Engineer: The target is a GRAM domain-containing protein from the Bacteroidota/Chlorobiota group: MSSVPFDLPDINGGLTEIKGLIFLDDEFLVIEFETAFLGEFGKEQKTVKIEPAAISQIHLDQGFIRDIISIRPKKTDLLDAIPGSHLGELRLKVWRNRRPLAARLVRDVQATMNRA

The starting binder is a nanobody, numbered sequentially along its chain: EVQLQASGGGLVQAGGSLRLSCAASGRTLSDLTTAWFRQAPGKEREFVTAIRGRSGNTSYTDSVKGRFTISRDNAKNTVYLEMNSLKPEDTAVYYCATSEDEDPYDASKWFAYDYWGQGTQVTVSS

The predicted pose of the binder on its target:
Amino acid sequence: MSSVPFDLPDINGGLTEIKGLIFLDDEFLVIEFETAFLGEFGKEQKTVKIEPAAISQIHLDQGFIRDIISIRPKKTDLLDAIPGSHLGELRLKVWRNRRPLAARLVRDVQATMNRA
Amino acid sequence: EVQLQASGGGLVQAGGSLRLSCAASGRTLSDLTTAWFRQAPGKEREFVTAIRGRSGNTSYTDSVKGRFTISRDNAKNTVYLEMNSLKPEDTAVYYCATSEDEDPYDASKWFAYDYWGQGTQVTVSS
């Protein structure tokens, strides 16, 4: 199974880093991440599962240094458990060496979203 | 594109031994960092051990040092976890994983790994 490592955008002015993996299994777009305060205190792993049919838009924004996987769910409360979402959009930063994996993930989710 | 197959789990009495295997296809493991993670019921995924790319350097979580040994057979493109002196607290699903980075900065972090095998259950009875 392939997964794409990501960081969330800067939170609390960069004092908080949240890192995780995103992947598509047979039923869900799965987002696993670790929350931590001041680096190593209070570490907690969380999992959010989103049905592809509940996604209105997903795409890969290629950048110069980092790429962004952008996800808009049809219901914005699906993002409530994930810190750093803004205006109904979740933006996951990925390193450019993962661009092929990120692009493949986005295409696979898009194909699954469109099954009717 | 790396496909990983973890195997070798089972039921064993405390004090017993098992050897887990992680066979790879798609890329050779000899240059990649490979790790074992485990997840017990109701607990979070935890780092067990890793073997780094070309250096072959190994690291272990404290609770398994002296009991577990990670090794790599390049001819079979397979990483092994030899587990000795097993305890009931070692009961978990064990996962092997490799990273797209050949030498990740912190090999103990589960979110450093791109490719994951299916888990294999290890159950240690008292």
């Amino acid at each position: 199974m392939s997964s794409v490592p990501f960081d969330l955008p800067d939170i609390n002015g960069g004092l908080t880093e949240i890192k995780g993996l995103i992947f598509l299994d047979d039923e869900f777009l799965v987002i696993e991440f670790e929350t931590a305060f001041l680096g190593e205190f209070g570490k907690e792993q969380k999992t959010v599962k989103i049905e592809p049919a509940a996604i209105s838009q997903i795409h890969l924004d290629q950048g110069f240094i980092r790429d962004i996987i952008s996800i808009r769910p049809k219901k914005t409360d699906l993002l409530d458990a994930i810190p750093g979402s803004h205006l109904g959009e979740l933006r996951l930063k990925v390193w450019r060496n993962r661009r092929p994996l990120a692009a493949r993930l986005v295409r696979d989710v898009q194909a699954t979203m469109n099954r009717a | 594109e790396v496909q990983l197959q973890a195997s070798g789990g089972g039921l064993v009495q405390a004090g017993g031994s098992l050897r887990l295997s992680c066979a790879a296809s798609g890329r050779t493991l000899s240059d990649l960092t490979t790790a074992w993670f485990r997840q017990a019921p109701g607990k979070e995924r935890e780092f067990v051990t890793a073997i780094r790319g070309r250096s072959g350097n190994t690291s272990y979580t404290d609770s398994v040092k002296g009991r577990f040994t990670i090794s790599r057979d390049n001819a079979k493109n397979t990483v092994y976890l030899e587990m000795n002196s097993l305890k009931p607290e070692d009961t978990a699903v064990y996962y092997c994983a490799t990273s797209e980075d050949e030498d990740p900065y912190d090999a103990s972090k589960w979110f450093a790994y791109d490719y994951w095998g299916q888990g294999t259950q290890v159950t240690v009875s008292s």

Analyst: None of these binders has been made or tested, so every structure and binding effect is a prediction.

Engineer: Is the binder weaker or stronger with D114V, in CDR3?

Analyst: Much weaker in prediction. The binder's D114 forms a salt bridge with target R98, rests against P5 and L101, and hydrogen-bonds to S3 through its backbone. Valine yields no reliable binding arrangement, perhaps because it cannot pair with the arginine.

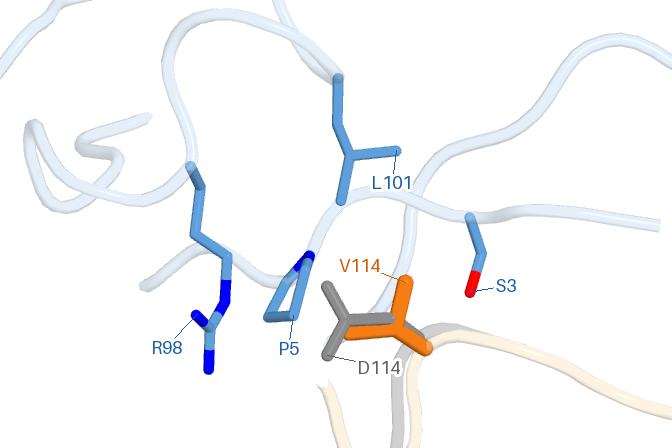
D114V is shown with the old side chain in gray, the new one in orange, and target S3, P5, R98 and L101 in blue. Throughout, dashed lines are the polar contacts of just the one model drawn; the text goes by what most predictions agree on, which may be fewer bonds.

Engineer: Does P104L, also in CDR3, retain, exceed or fall short of the starting design's binding?

Analyst: It is predicted to exceed it, and becomes the incumbent. Neither proline nor leucine touches the target steadily. Elsewhere, binder E44 loses a hydrogen bond to target Q45, and binder W110 loses contact with target E34, so the contacts don't explain the gain.

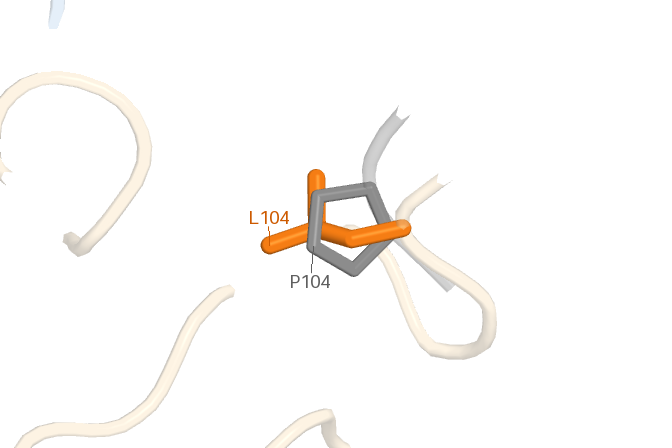
P104L is shown with no target residue near enough to draw.

Engineer: Would the CDR3 variant W110Y/F111L bind less well than the incumbent?

Analyst: Yes, far less well, as modelled. Binder W110 covers target G20, L21, E32, F33 and Q45, while binder F111 lies against K19, G20 and E34, all on the target's strands. With both side chains smaller, no convincing complex emerges, though this pair cannot apportion the blame.

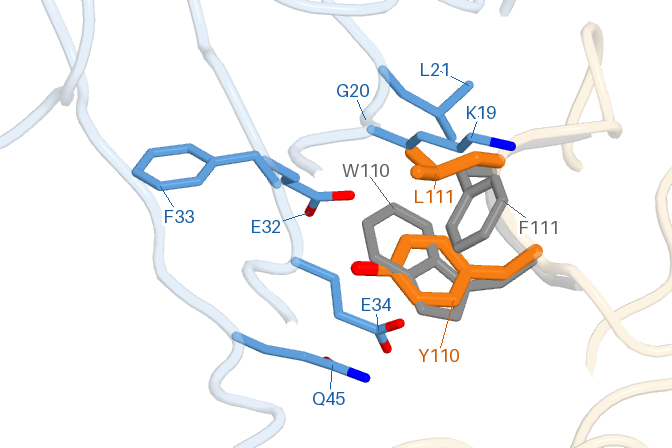
W110Y/F111L is overlaid on the incumbent's pose beside target K19, G20, L21, E32, F33, E34 and Q45.

Engineer: Tell me whether D101N, in CDR3, affects binding.

Analyst: It seems to: predicted binding weakens sharply. Binder D101 has a hydrogen bond to target N97 and a salt bridge with R98. Asparagine is similar in shape but neutral, and the variant cannot be placed confidently, suggesting that charge matters here.

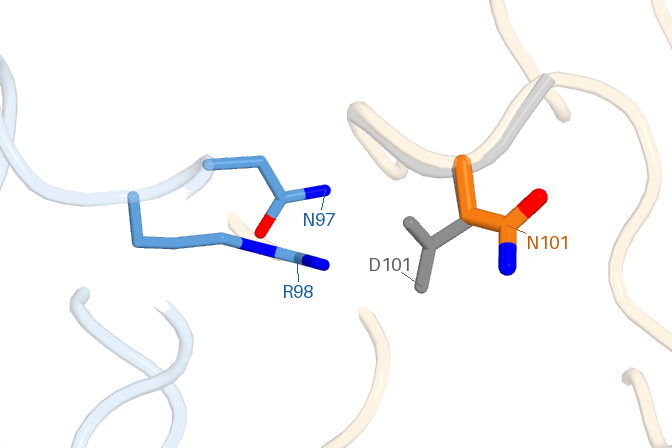
D101N is overlaid on the incumbent's pose beside target N97 and R98.

Engineer: Tell me plainly whether W110Y alone helps or harms.

Analyst: It harms predicted binding greatly, leaving no dependable docking even with binder F111 intact. Tyrosine is still aromatic, but its single ring probably cannot span the target's strands as tryptophan's fused rings do.

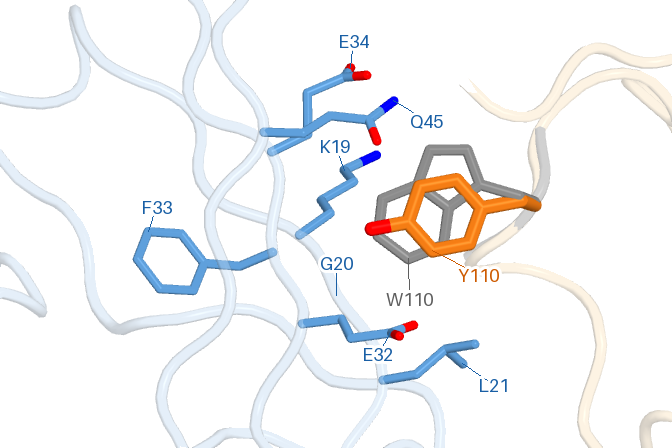
W110Y is overlaid on the incumbent's pose near target G20, L21, E32, F33 and Q45.

Engineer: How does D101S alter recognition of the target?

Analyst: Computed recognition worsens severely, and the binder's placement becomes uncertain. Serine can form hydrogen bonds, but like asparagine it cannot replace the salt bridge with target R98. Polarity alone appears insufficient in this incumbent.

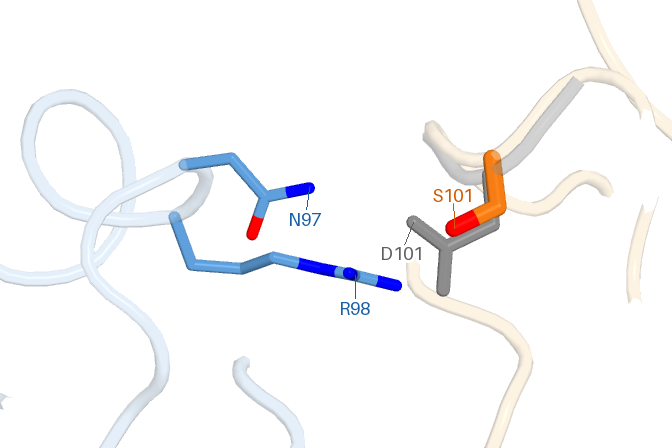
D101S is overlaid on the incumbent's pose beside target N97 and R98.

Engineer: Weaker or stronger with E100T/F111H, both in CDR3?

Analyst: Far weaker in prediction, with no trustworthy complex. Threonine shortens the binder side chain that leans on target R98, and histidine brings a smaller, more polar ring to the site at target K19, G20 and E34. Either or both could be responsible.

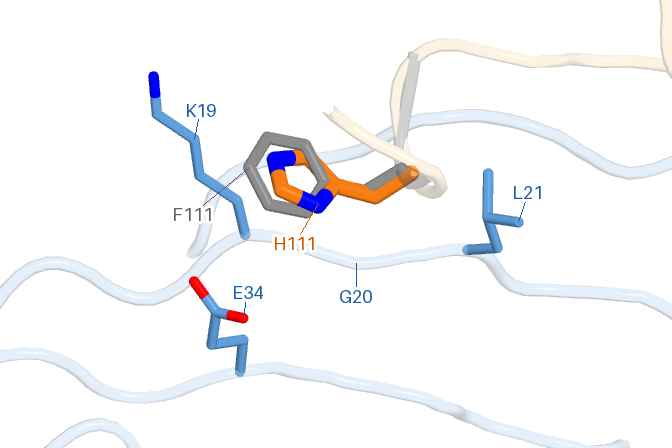
F111H is overlaid on the incumbent's pose beside target K19, G20, L21 and E34.

Engineer: Does the CDR3 variant K109I/Y115S match, exceed or fall short of the incumbent?

Analyst: Its expected binding falls far short. Isoleucine removes a positive charge near target K43, which might relieve repulsion, but serine removes the ring lying against target S2 and L101. No clear binding mode remains, and the two effects cannot be separated.

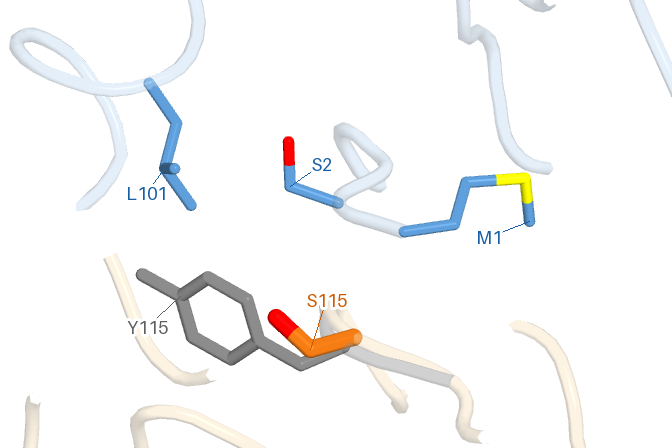
Y115S is overlaid on the incumbent's pose beside target M1, S2 and L101.

Engineer: Would D114L bind less well than the incumbent?

Analyst: Yes, much less well, the predictions say. Leucine might seem suited to the target's nonpolar P5 and L101, yet like valine it gives no reliable arrangement. Both sacrifice the charge that complements target R98.

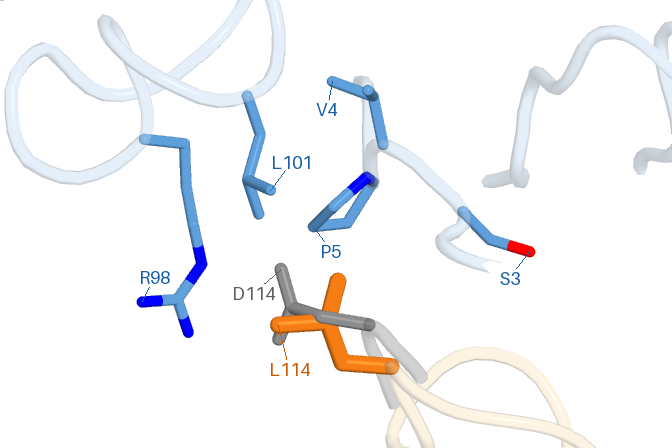
D114L is shown with target S3, V4, P5, R98 and L101.

Engineer: Does E100L affect how the binder binds?

Analyst: It seems to: predicted binding improves, and E100L joins P104L in the incumbent. The glutamate rests against target R98 without forming a salt bridge. Leucine keeps that contact and adds the target's helical L101. Better nonpolar packing may outweigh the losses elsewhere: binder E1's salt bridge with target R104, and hydrogen bonds from binder D101 and A112 to target N97 and R98, respectively.

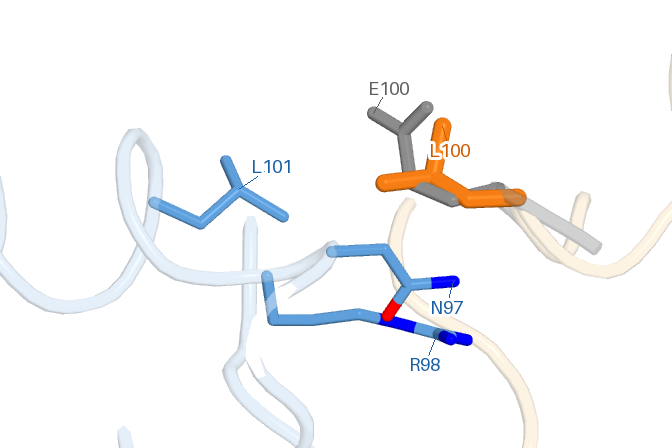
E100L is shown with target N97, R98 and L101.

Engineer: Plainly, does D114I help or harm?

Analyst: It harms modelled binding badly. Isoleucine preserves the backbone hydrogen bonds to target S3 and the packing against P5, R98 and L101, but loses the salt bridge. Binder Y113 also loses its bond to target S3, and binder Y115 its contact with target L101. Packing apparently cannot stand in for the charge.

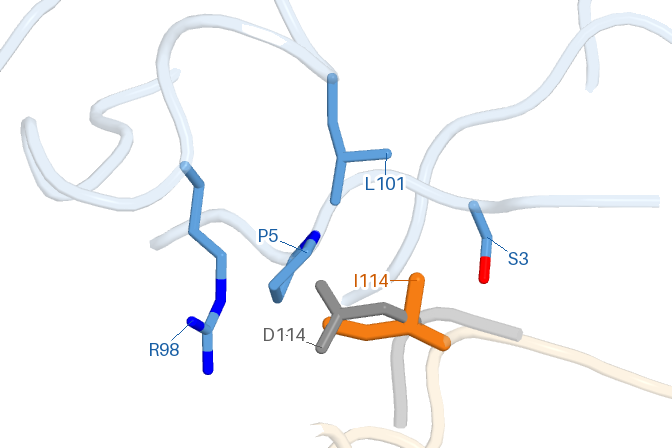
D114I is shown with target S3, P5, R98 and L101.

Engineer: How does L100Y change recognition?

Analyst: It worsens in prediction. Tyrosine still touches target R98 but gives up leucine's contact with target L101. The larger, flat ring may fit this spot less well than a branched aliphatic chain.

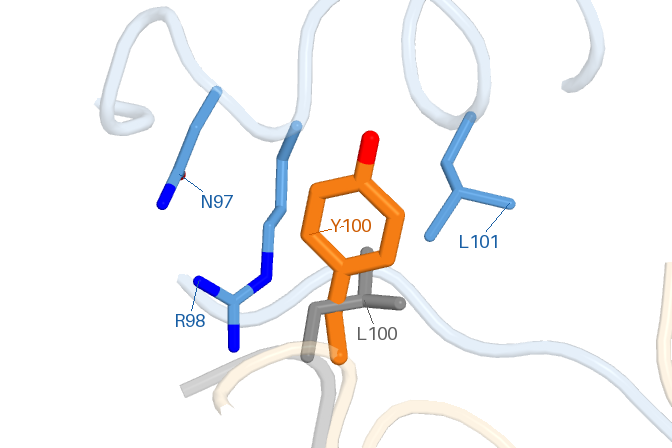
L100Y is shown with target N97, R98 and L101.

Engineer: Weaker or stronger with F111L alone?

Analyst: Much weaker, as computed, with no credible placement despite binder W110 remaining. Leucine is hydrophobic too, so phenylalanine's size and flatness probably matter against target K19, G20 and E34. Glycine has no side chain, which can let a ring lie close to the backbone.

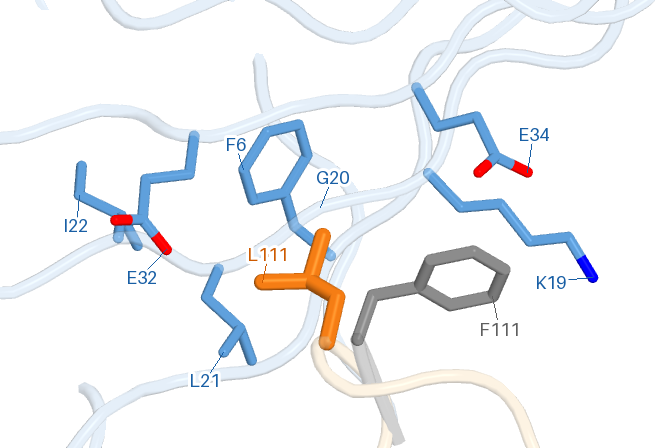
F111L is overlaid on the incumbent's pose near target K19, G20, L21 and E34.

Engineer: Does D114Q retain, exceed or fall short of the incumbent's binding?

Analyst: It is predicted to fall far short. Glutamine keeps one backbone hydrogen bond to target S3 and still meets P5 and L101, but loses both packing and charge pairing with R98. Binder D101's salt bridge to that arginine also goes, as does binder Y113's bond to target S3. A neutral polar group seems unable to replace the acid.

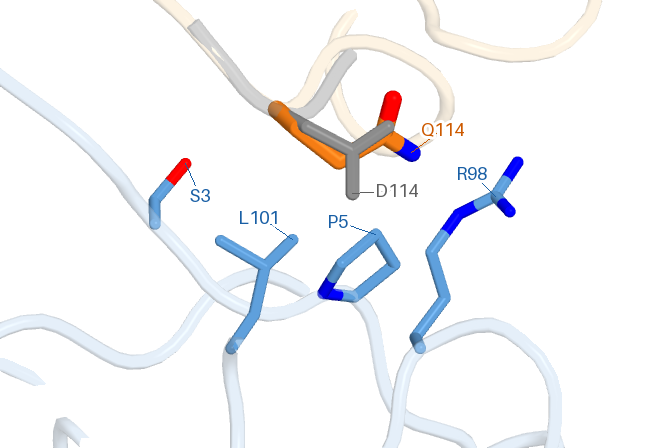
D114Q is shown with target S3, P5, R98 and L101.

Engineer: Would D114E/Y115F bind less well than the incumbent?

Analyst: No, it is expected to bind better, and both substitutions are carried forward. Glutamate keeps all of aspartate's contacts, including the salt bridge with target R98, while phenylalanine meets target S2 and L101 without tyrosine's hydroxyl. In the binder's framework, E1 regains its salt bridge with target R104, and binder E44 and R45 gain hydrogen bonds with target Q45. Binder D101, however, loses its bridge to target R98. Neither substitution can be credited alone.

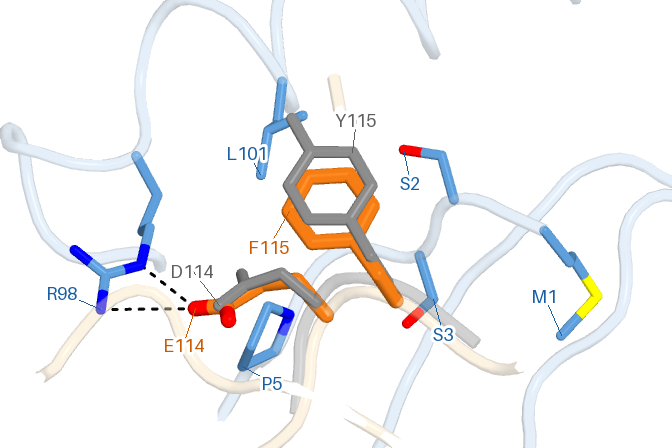
D114E/Y115F is shown with target M1, S2, S3, P5, R98 and L101.

Engineer: Tell me whether L100R/F111Y affects binding.

Analyst: It appears to: modelled binding drops steeply. Arginine trades leucine's packing against target R98 for a hydrogen bond to the backbone of target N97, bringing positive charge to an already positive spot. Tyrosine keeps phenylalanine's contacts but adds a hydroxyl that may be costly to bury. Binder E44 and R45 also lose their hydrogen bonds with target Q45. The cause could lie in either substitution.

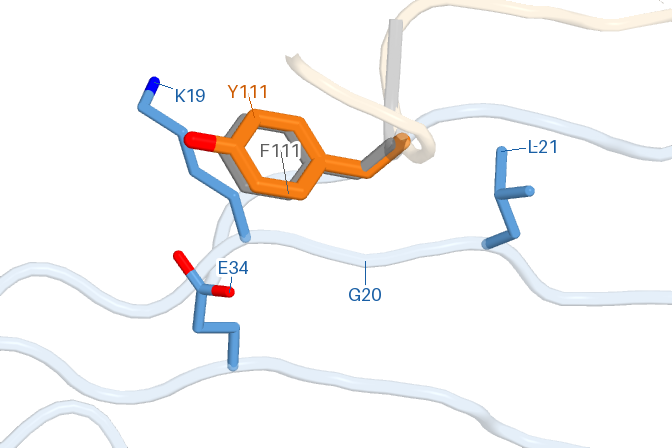
F111Y is shown with target K19, G20, L21 and E34.

Engineer: Which design is best overall?

Analyst: E100L/P104L/D114E/Y115F, which has a confidently modelled interface and is predicted to bind far better than the start: EVQLQASGGGLVQAGGSLRLSCAASGRTLSDLTTAWFRQAPGKEREFVTAIRGRSGNTSYTDSVKGRFTISRDNAKNTVYLEMNSLKPEDTAVYYCATSLDEDLYDASKWFAYEFWGQGTQVTVSS

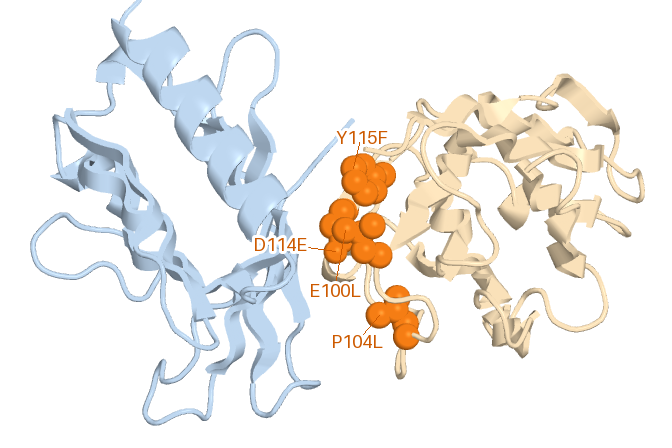
The final complex is shown with the target pale blue, the binder pale orange, and side chains that differ from the start as orange spheres.

Engineer: What does this target want from a binder?

Analyst: The predictions favor tryptophan at binder position 110 and phenylalanine at 111, covering the target's strands around G20. They also favor an acid at binder 114, pairing with target R98 while its backbone bonds to target S3. Nearby, leucine does best of the residues tried at binder 100, and an aromatic ring at binder 115 fits against target S2 and L101. Leucine at binder 104 is favored for reasons the contacts don't reveal. The binder's framework residues E1, E44, R45 and W116 add contacts, though no variant probes them.

The predictions argue against shrinking either ring at binder 110 and 111, or putting a neutral residue at 114. Aspartate is also the safer choice at binder 101: neutral replacements fare badly while it pairs with target R98, although the final design lacks that bridge.